A nanobody against the RusA endodeoxyribonuclease of Moraxellaceae: stepwise substitutions at a helical, lysine-rich site

Target, crossover junction endodeoxyribonuclease RusA from Moraxellaceae (possibly one domain of it): MSEKLIFSEVLPFPPSVNKYWRMGKTWDGKRVTHLSSEAKTFTKEVAVIVAKKAGTTYSAKRLKGEFILHPKTKTKIDIDNRLKGLLDAMQKAYLYADDEQFDEITIRRGSVIKGGSVEVRIWEI
Binder, starting nanobody (VHH), 113 residues: EVQLVESGGGVVQPGGSLRLSCVASRIDYRLDFMAWYRQTPGNQRDWLATILDSGSSIYADSVKGRFTVSRDNAKNTVYLQMNSLRPEDTALYYCRDFIDGYWGQGTLVTVSS

Predicted complex (target, then binder):
Amino acid sequence: MSEKLIFSEVLPFPPSVNKYWRMGKTWDGKRVTHLSSEAKTFTKEVAVIVAKKAGTTYSAKRLKGEFILHPKTKTKIDIDNRLKGLLDAMQKAYLYADDEQFDEITIRRGSVIKGGSVEVRIWEI
Amino acid sequence: EVQLVESGGGVVQPGGSLRLSCVASRIDYRLDFMAWYRQTPGNQRDWLATILDSGSSIYADSVKGRFTVSRDNAKNTVYLQMNSLRPEDTALYYCRDFIDGYWGQGTLVTVSS
Repeated sequence: MSEKLIFSEVLPFPPSVNKYWRMGKTWDGKRVTHLSSEAKTFTKEVAVIVAKKAGTTYSAKRLKGEFILHPKTKTKIDIDNRLKGLLDAMQKAYLYADDEQFDEITIRRGSVIKGGSVEVRIWEI
Repeated sequence: EVQLVESGGGVVQPGGSLRLSCVASRIDYRLDFMAWYRQTPGNQRDWLATILDSGSSIYADSVKGRFTVSRDNAKNTVYLQMNSLRPEDTALYYCRDFIDGYWGQGTLVTVSS
């Protein structure tokens, strides 16, 4: 069967995984994980774009993803540590149920763009 | 664990109005970036409206002009005002928290004469 494109948008530049989640403790000392301020902002921005562009688009099928990261500057960055936050934000935006649905992911570095961005394409396979 | 609780569903005639409410089960949980969805049997949940913590809102084309999402931050409550209801609006209505991914249990709206 041919692949079906379900989502094709430009999203804001994802936060690094190193800055995405923060560890904290409850009043009784239990360790908890929560989104950082940067991750909350990114998550909200992604949710707005998905709502406006994809509305009722949701897939429970197997997925293929292509992600092109556009850095903010020529400064070296690791492209692989941007993926986890991106997948989490798209899941929270209800584009899919679980990032384990991806059988294939391609991520590459694109040209420098002011402010940075990521081109996202997602297919059902 | 937090549960979202929807209320205000019921039976209404075509052209009627209902106002749905969404609250958190814990009083210390602040509602933030919230949305409304609805679901008919055998179908996926359909997005209806999103409201930001700022009060700005976005709507699906199918409900734009008829539905209004709003919030009262003092009461930690999000609302969906549904006007000019039609039989096709019959569904189970859910609120959702996008930051932590919580859903409510849903409140049933039935539009029939």

RusA enzymes cut Holliday junctions, the four-way DNA structures formed during recombination. Structures and outcomes alike are computed here: the direction of each change in binding was predicted, and no measurement has confirmed it. Binder residues are numbered sequentially along the chain shown, not by an antibody scheme.

The site on the target is centred on helical residues K40, T43, K44, A47, V48, A51 and K52, with K92 and A93 in a second helical stretch. Strand residues T26, V32 and L35 and loop residues W27, G55, T56, Y58, S59 and Y94 surround them. The surface therefore combines small nonpolar patches with several positive charges. In the starting model, binder CDR1 placed F33 on target K44, A47 and V48, while D32 formed a salt bridge with K44. In CDR2, D53 also bridged to K44, and I58 packed against V48 and K52. In CDR3, the side chain of R96 hydrogen-bonded to the backbone of K92, F98 lay on A47 and A93, and I99 lay on K40 and K44. The binder's framework contributed too: Y37, R45 and W103 met target Y94, Q44 met Y58, D46 met T56, and W47 met A51 and G55. Each step below altered the running best, which at the outset was this starting design.

The first step was I99V, in binder CDR3. It ranked about level with the running best, which was kept. I99 had packed on target K40 and K44; V99 packed on L35 and K40 and gained a backbone hydrogen bond to K92. The smaller side chain was still nonpolar, which may be why the exchange of contacts left the ranking nearly unchanged.

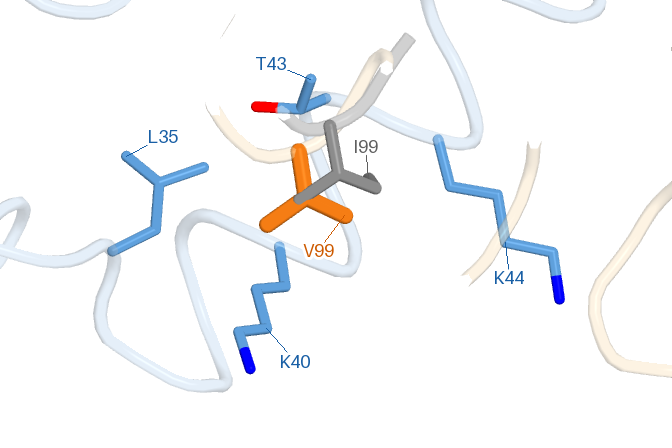
I99V in the binder, with the old side chain in gray, the new one in orange and target residues L35, K40, T43 and K44 in blue. Here and below, any dashes link polar atoms that lie close in one sampled model; the text counts only contacts that most of the models share.

The next step was F33D, in CDR1. It ranked far lower than the running best and was not carried forward. F33 had covered target K44, A47 and V48, whereas D33 had no reliably predicted placement. A likely reason is that a charged side chain is a poor replacement for a nonpolar one beside A47 and V48, even with K44 close by.

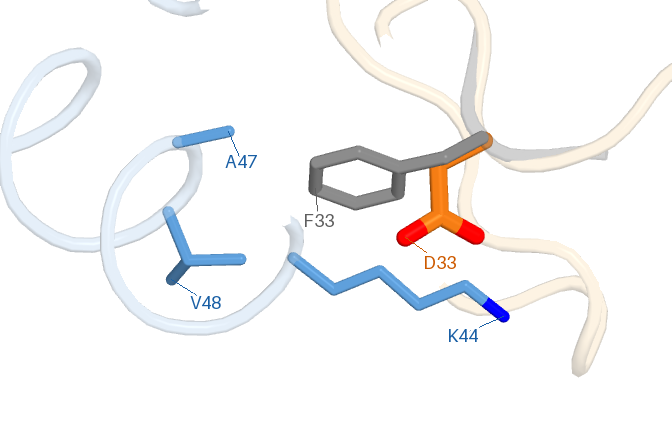
F33D in the binder, with target residues K44, A47 and V48.

D53G followed, in CDR2. This variant ranked lower, and D53 was retained. D53 had formed a salt bridge with target K44; glycine has no side chain to form one, and its position was not confidently modelled. Loss of the negative charge opposite a lysine probably accounts for the drop.

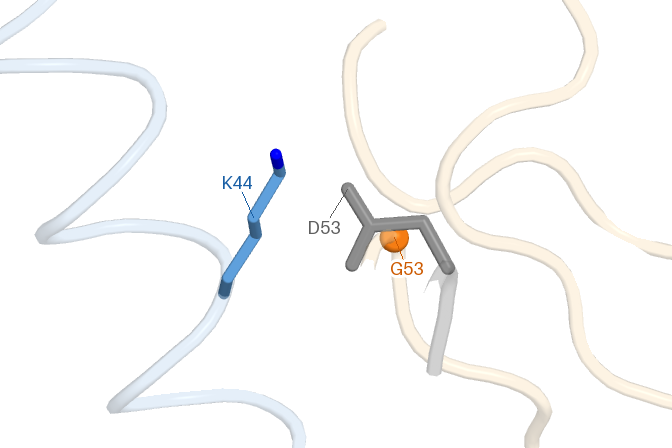
D53G in the binder, with target residue K44.

Position 99 was then revisited with I99L. The ranking was about equal to that of the running best, so isoleucine stayed. Where I99 had touched target K40 and K44, L99 reached L35, K40, T43 and K44. Both side chains are branched, nonpolar and the same size, which fits the similar ranking; the wider set of contacts brought no predicted gain.

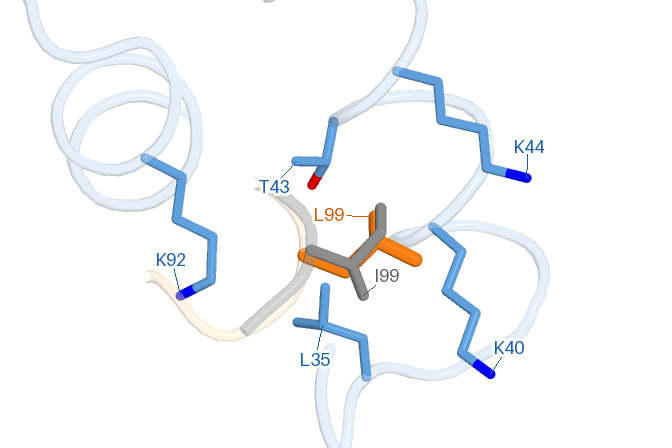
I99L in the binder, with target residues L35, K40, T43, K44 and K92.

The substitution R96H came next, in CDR3. It ranked higher and became the running best, so H96 was carried into the steps that followed. Both R96 and H96 used their side chains to hydrogen-bond to the backbone of target K92. In the new model I99 also made a backbone hydrogen bond to K92, while the salt bridge between D32 and K44 was absent. Histidine is smaller and usually less positively charged than arginine, which may suit a surface rich in lysine.

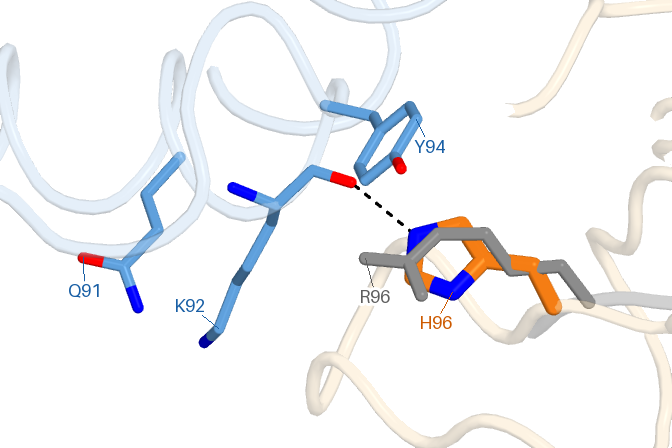
R96H in the binder, with target residues Q91, K92 and Y94.

On this new background, F33Y was introduced in CDR1. It ranked far lower, and F33 was kept. The phenylalanine had packed on target K44, A47 and V48; the tyrosine kept only K44. The added hydroxyl makes the ring more polar and slightly larger, and that may have cost it the nonpolar contacts.

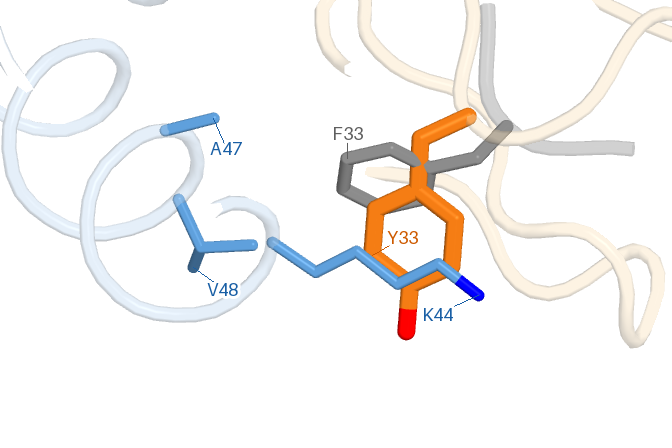
F33Y in the binder, with target residues K44, A47 and V48.

D100Y was the following step, near the end of CDR3. It ranked about the same as the running best, which was left unchanged. D100 had made only marginal contact with target K92, while Y100 packed on L35. The new nonpolar contact may have offset the loss of a negative charge near lysines.

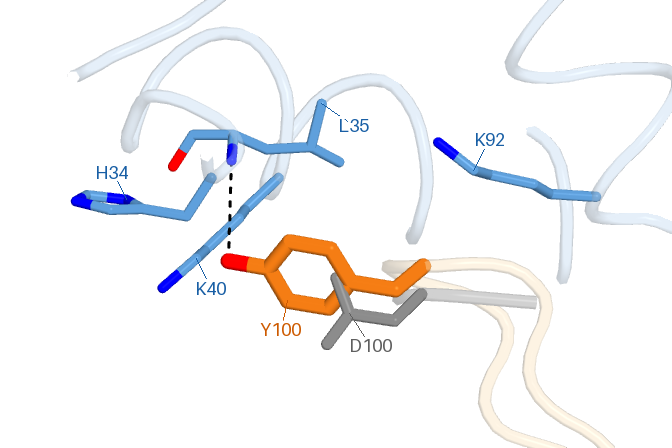
D100Y in the binder, with target residues H34, L35, K40 and K92.

The same position was then changed by D100R. This ranked far lower, and D100 remained. R100 still only grazed target K92, but the surroundings changed: F33 lost A47, F98 lost A93, and D53 lost its salt bridge with K44, while L52 gained K44 and I99 gained T43. Putting a positive charge among lysines probably caused repulsion.

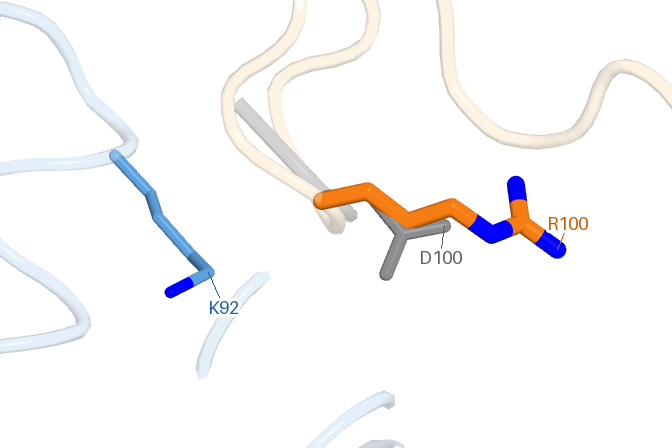
D100R in the binder, with target residue K92.

In CDR2, the next substitution was I58E. It ranked lower and was set aside. I58 had packed on target V48 and K52; E58 lost V48 and had only slight contact with K52. Although glutamate could in principle attract a lysine, no salt bridge appeared, and its charge is likely a poor match for V48.

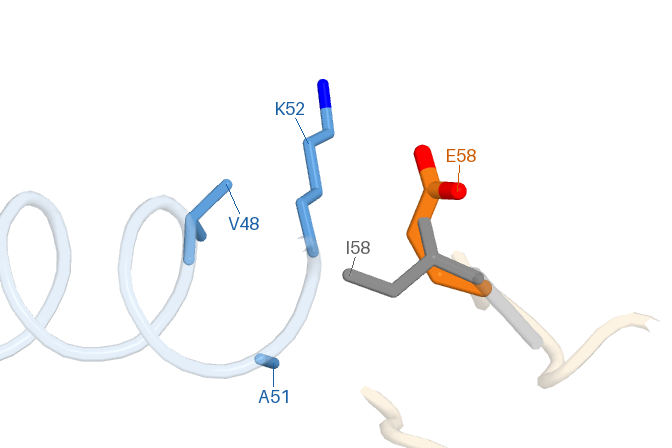
I58E in the binder, with target residues V48, A51 and K52.

F98W was tried next, in CDR3. The outcome was roughly a tie, and F98 was retained. The phenylalanine had packed on target A47 and A93. The larger tryptophan kept A47, added V48 and A51, and lost A93, while F33 no longer packed on A47. Gains at one aromatic residue may thus have been balanced by losses elsewhere.

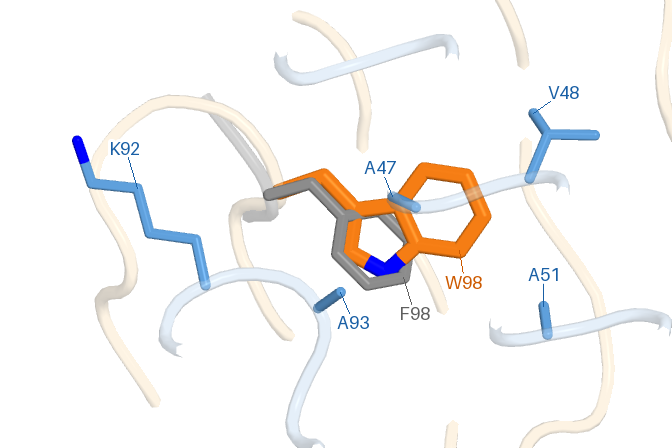
F98W in the binder, with target residues A47, V48, A51, K92 and A93.

D100Q returned to the end of CDR3. It ranked lower, so aspartate stayed in place. Like D100, Q100 made only slight contact with target K92, but the predicted pose shifted and D53 lost its salt bridge with K44. Glutamine is polar but uncharged, so the missing negative charge may have mattered here, with no new packing to compensate.

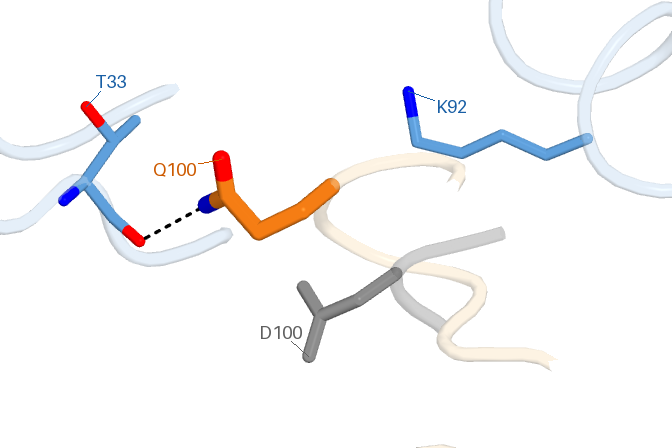
D100Q in the binder, with target residues T33 and K92.

I99M was the next change in CDR3. It ranked far lower, and I99 was kept. M99 packed on target L35 and K40 instead of K40 and K44, preserved the backbone hydrogen bond to K92, and was accompanied by a new contact from L52 to K44. These contacts do not explain so large a drop. Methionine's unbranched, more flexible side chain is one possible factor.

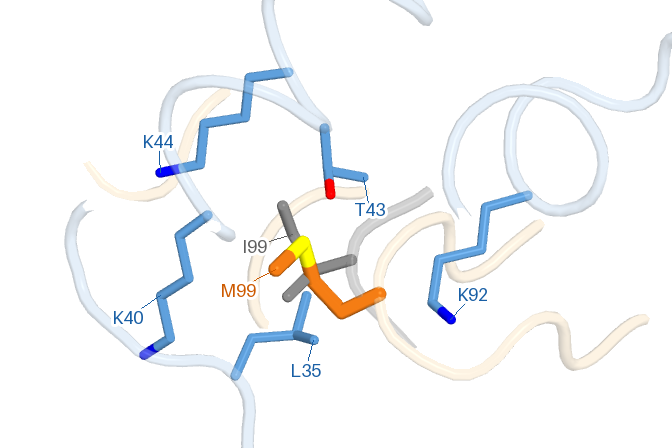
I99M in the binder, with target residues L35, K40, T43, K44 and K92.

The CDR2 substitution I58F came after it. It ranked far lower and was not adopted. F58 packed on the same target residues as I58, V48 and K52, and D32 regained its salt bridge with K44, but I99 lost its backbone hydrogen bond to K92. The local contacts leave the result largely unexplained; the bulk of the aromatic ring may have been hard to accommodate.

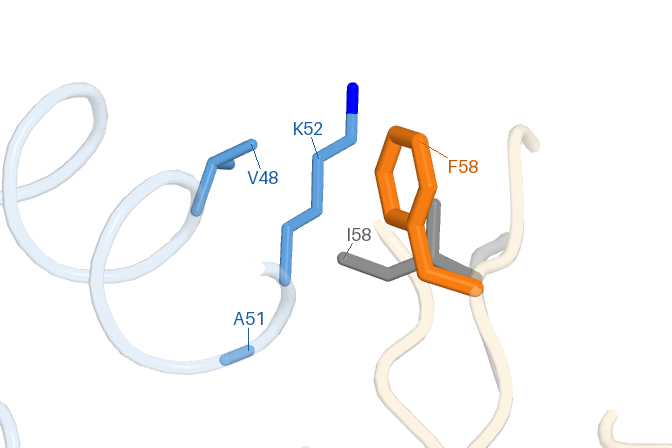
I58F in the binder, with target residues V48, A51 and K52.

F98K then altered the aromatic position in CDR3. It ranked far lower, and F98 stayed. The phenylalanine had rested on target A47 and A93; the lysine had no dependable modelled position. A positive charge is a likely misfit on two alanines with K92 nearby.

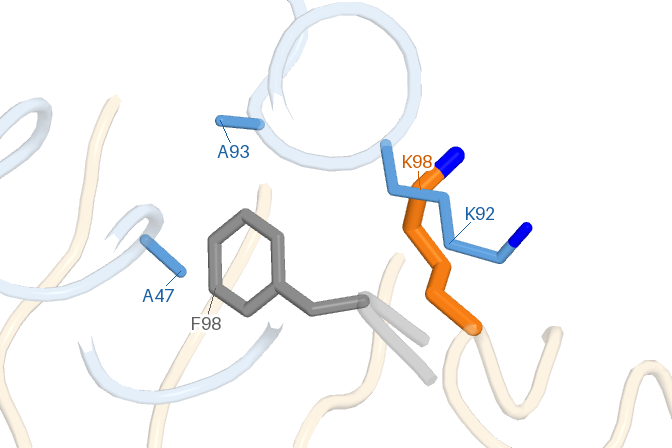
F98K in the binder, with target residues A47, K92 and A93.

F33A took up CDR1 again. It ranked far higher and replaced the running best, so A33 was carried forward alongside H96. A33 itself touched only target K44, having given up A47 and V48. Around it, however, D32 recovered its salt bridge with K44, L52 packed on V48, and I99 added L35. The small nonpolar side chain may have left room for these neighbours to settle.

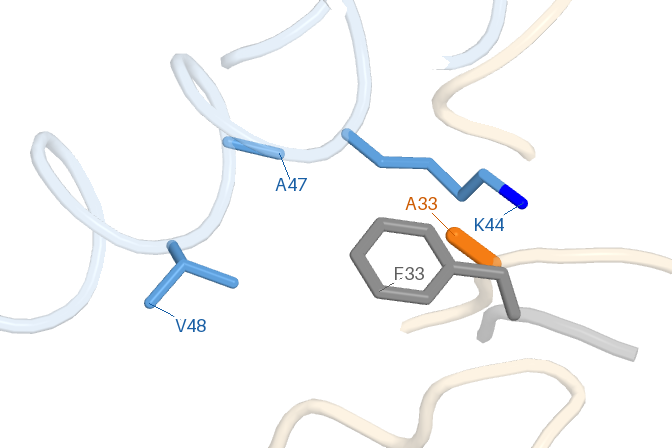
F33A in the binder, with target residues K44, A47 and V48.

With alanine in place, F98Y was introduced in CDR3. It ranked higher and became the running best, adding Y98 to H96 and A33. Y98 packed on the same target residues as F98 had, A47 and A93, so the contacts do not account for the improvement. Tyrosine keeps the aromatic ring and adds a polar hydroxyl, which may be favourable at the edge of this patch.

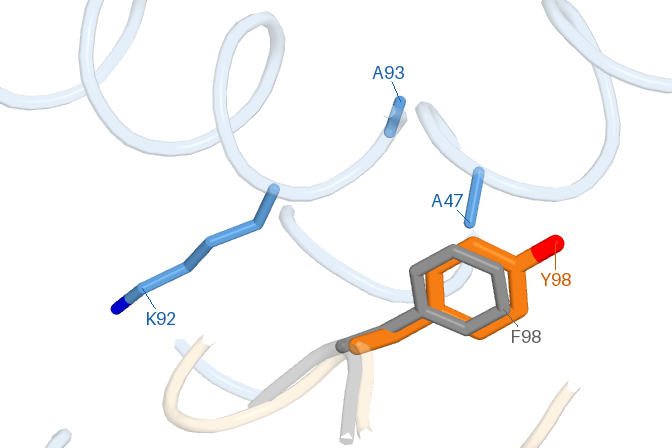
F98Y in the binder, with target residues A47, K92 and A93.

R26E, at the start of CDR1, was the next substitution. It ranked about the same, and R26 was kept. The arginine had only skimmed target T26 and W27, and the glutamate had no steady contact with the target. So weak an initial contact fits the small effect of reversing the charge.

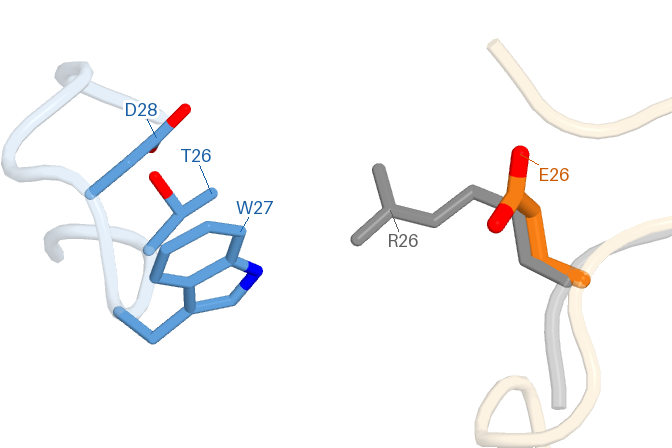
R26E in the binder, with target residues T26, W27 and D28.

D28S, also in CDR1, left the ranking about where it was, and D28 was retained. D28 had packed on target W27; S28 made no lasting contact, and I99 lost its packing on L35. Neither loss appears to have carried much predicted weight.

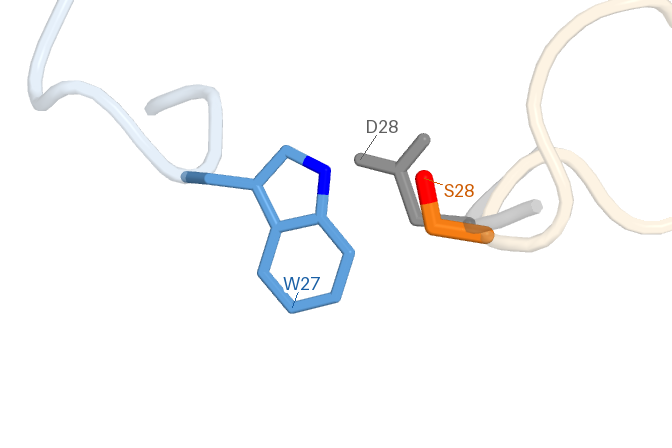
D28S in the binder, with target residue W27.

The overall best was therefore the design carrying F33A/R96H/F98Y, which ranked far higher than the starting nanobody and had a confidently predicted interface.

Binder, best design: EVQLVESGGGVVQPGGSLRLSCVASRIDYRLDAMAWYRQTPGNQRDWLATILDSGSSIYADSVKGRFTVSRDNAKNTVYLQMNSLRPEDTALYYCHDYIDGYWGQGTLVTVSS

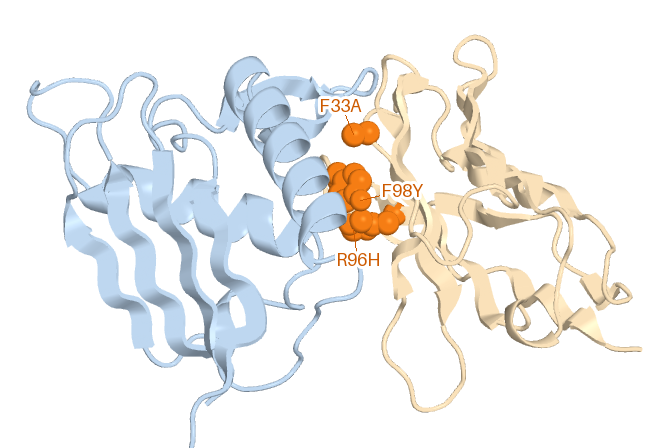
The whole complex, with the target in pale blue, the binder in pale orange and the side chains that differ from the start as orange spheres.

For this target, the predictions favor a binder that lays nonpolar side chains on the helix around A47 and V48 and directs negative charge at K44. Binder position 33 favored small, nonpolar alanine; phenylalanine ranked well below it, and tyrosine and aspartate ranked lower still. Position 98 favored an aromatic residue over A47 and A93, with tyrosine ahead of phenylalanine, tryptophan about level with phenylalanine, and lysine strongly disfavored. Position 58 favored isoleucine facing V48 and K52, over both charged glutamate and bulky phenylalanine. At position 99, isoleucine, valine and leucine were nearly interchangeable near L35, K40 and K44, but methionine was not, for reasons the contacts leave open.

Charge needs equal care. D53 was worth keeping for its salt bridge with K44. D32 made a similar bridge in the best design, but it was never substituted, so its own contribution is unknown. At position 96, histidine was preferred to arginine, with the side-chain hydrogen bond to the backbone of K92 preserved. At position 100, aspartate or tyrosine served about equally, glutamine ranked lower, and arginine was the one to avoid most. Positions 26 and 28, at the edge near W27, appeared tolerant of the single change tried at each. The framework contacts to Y94, Y58, T56, A51 and G55 persisted in the best design, but none was tested, so keeping them is a cautious choice, not a demonstrated requirement.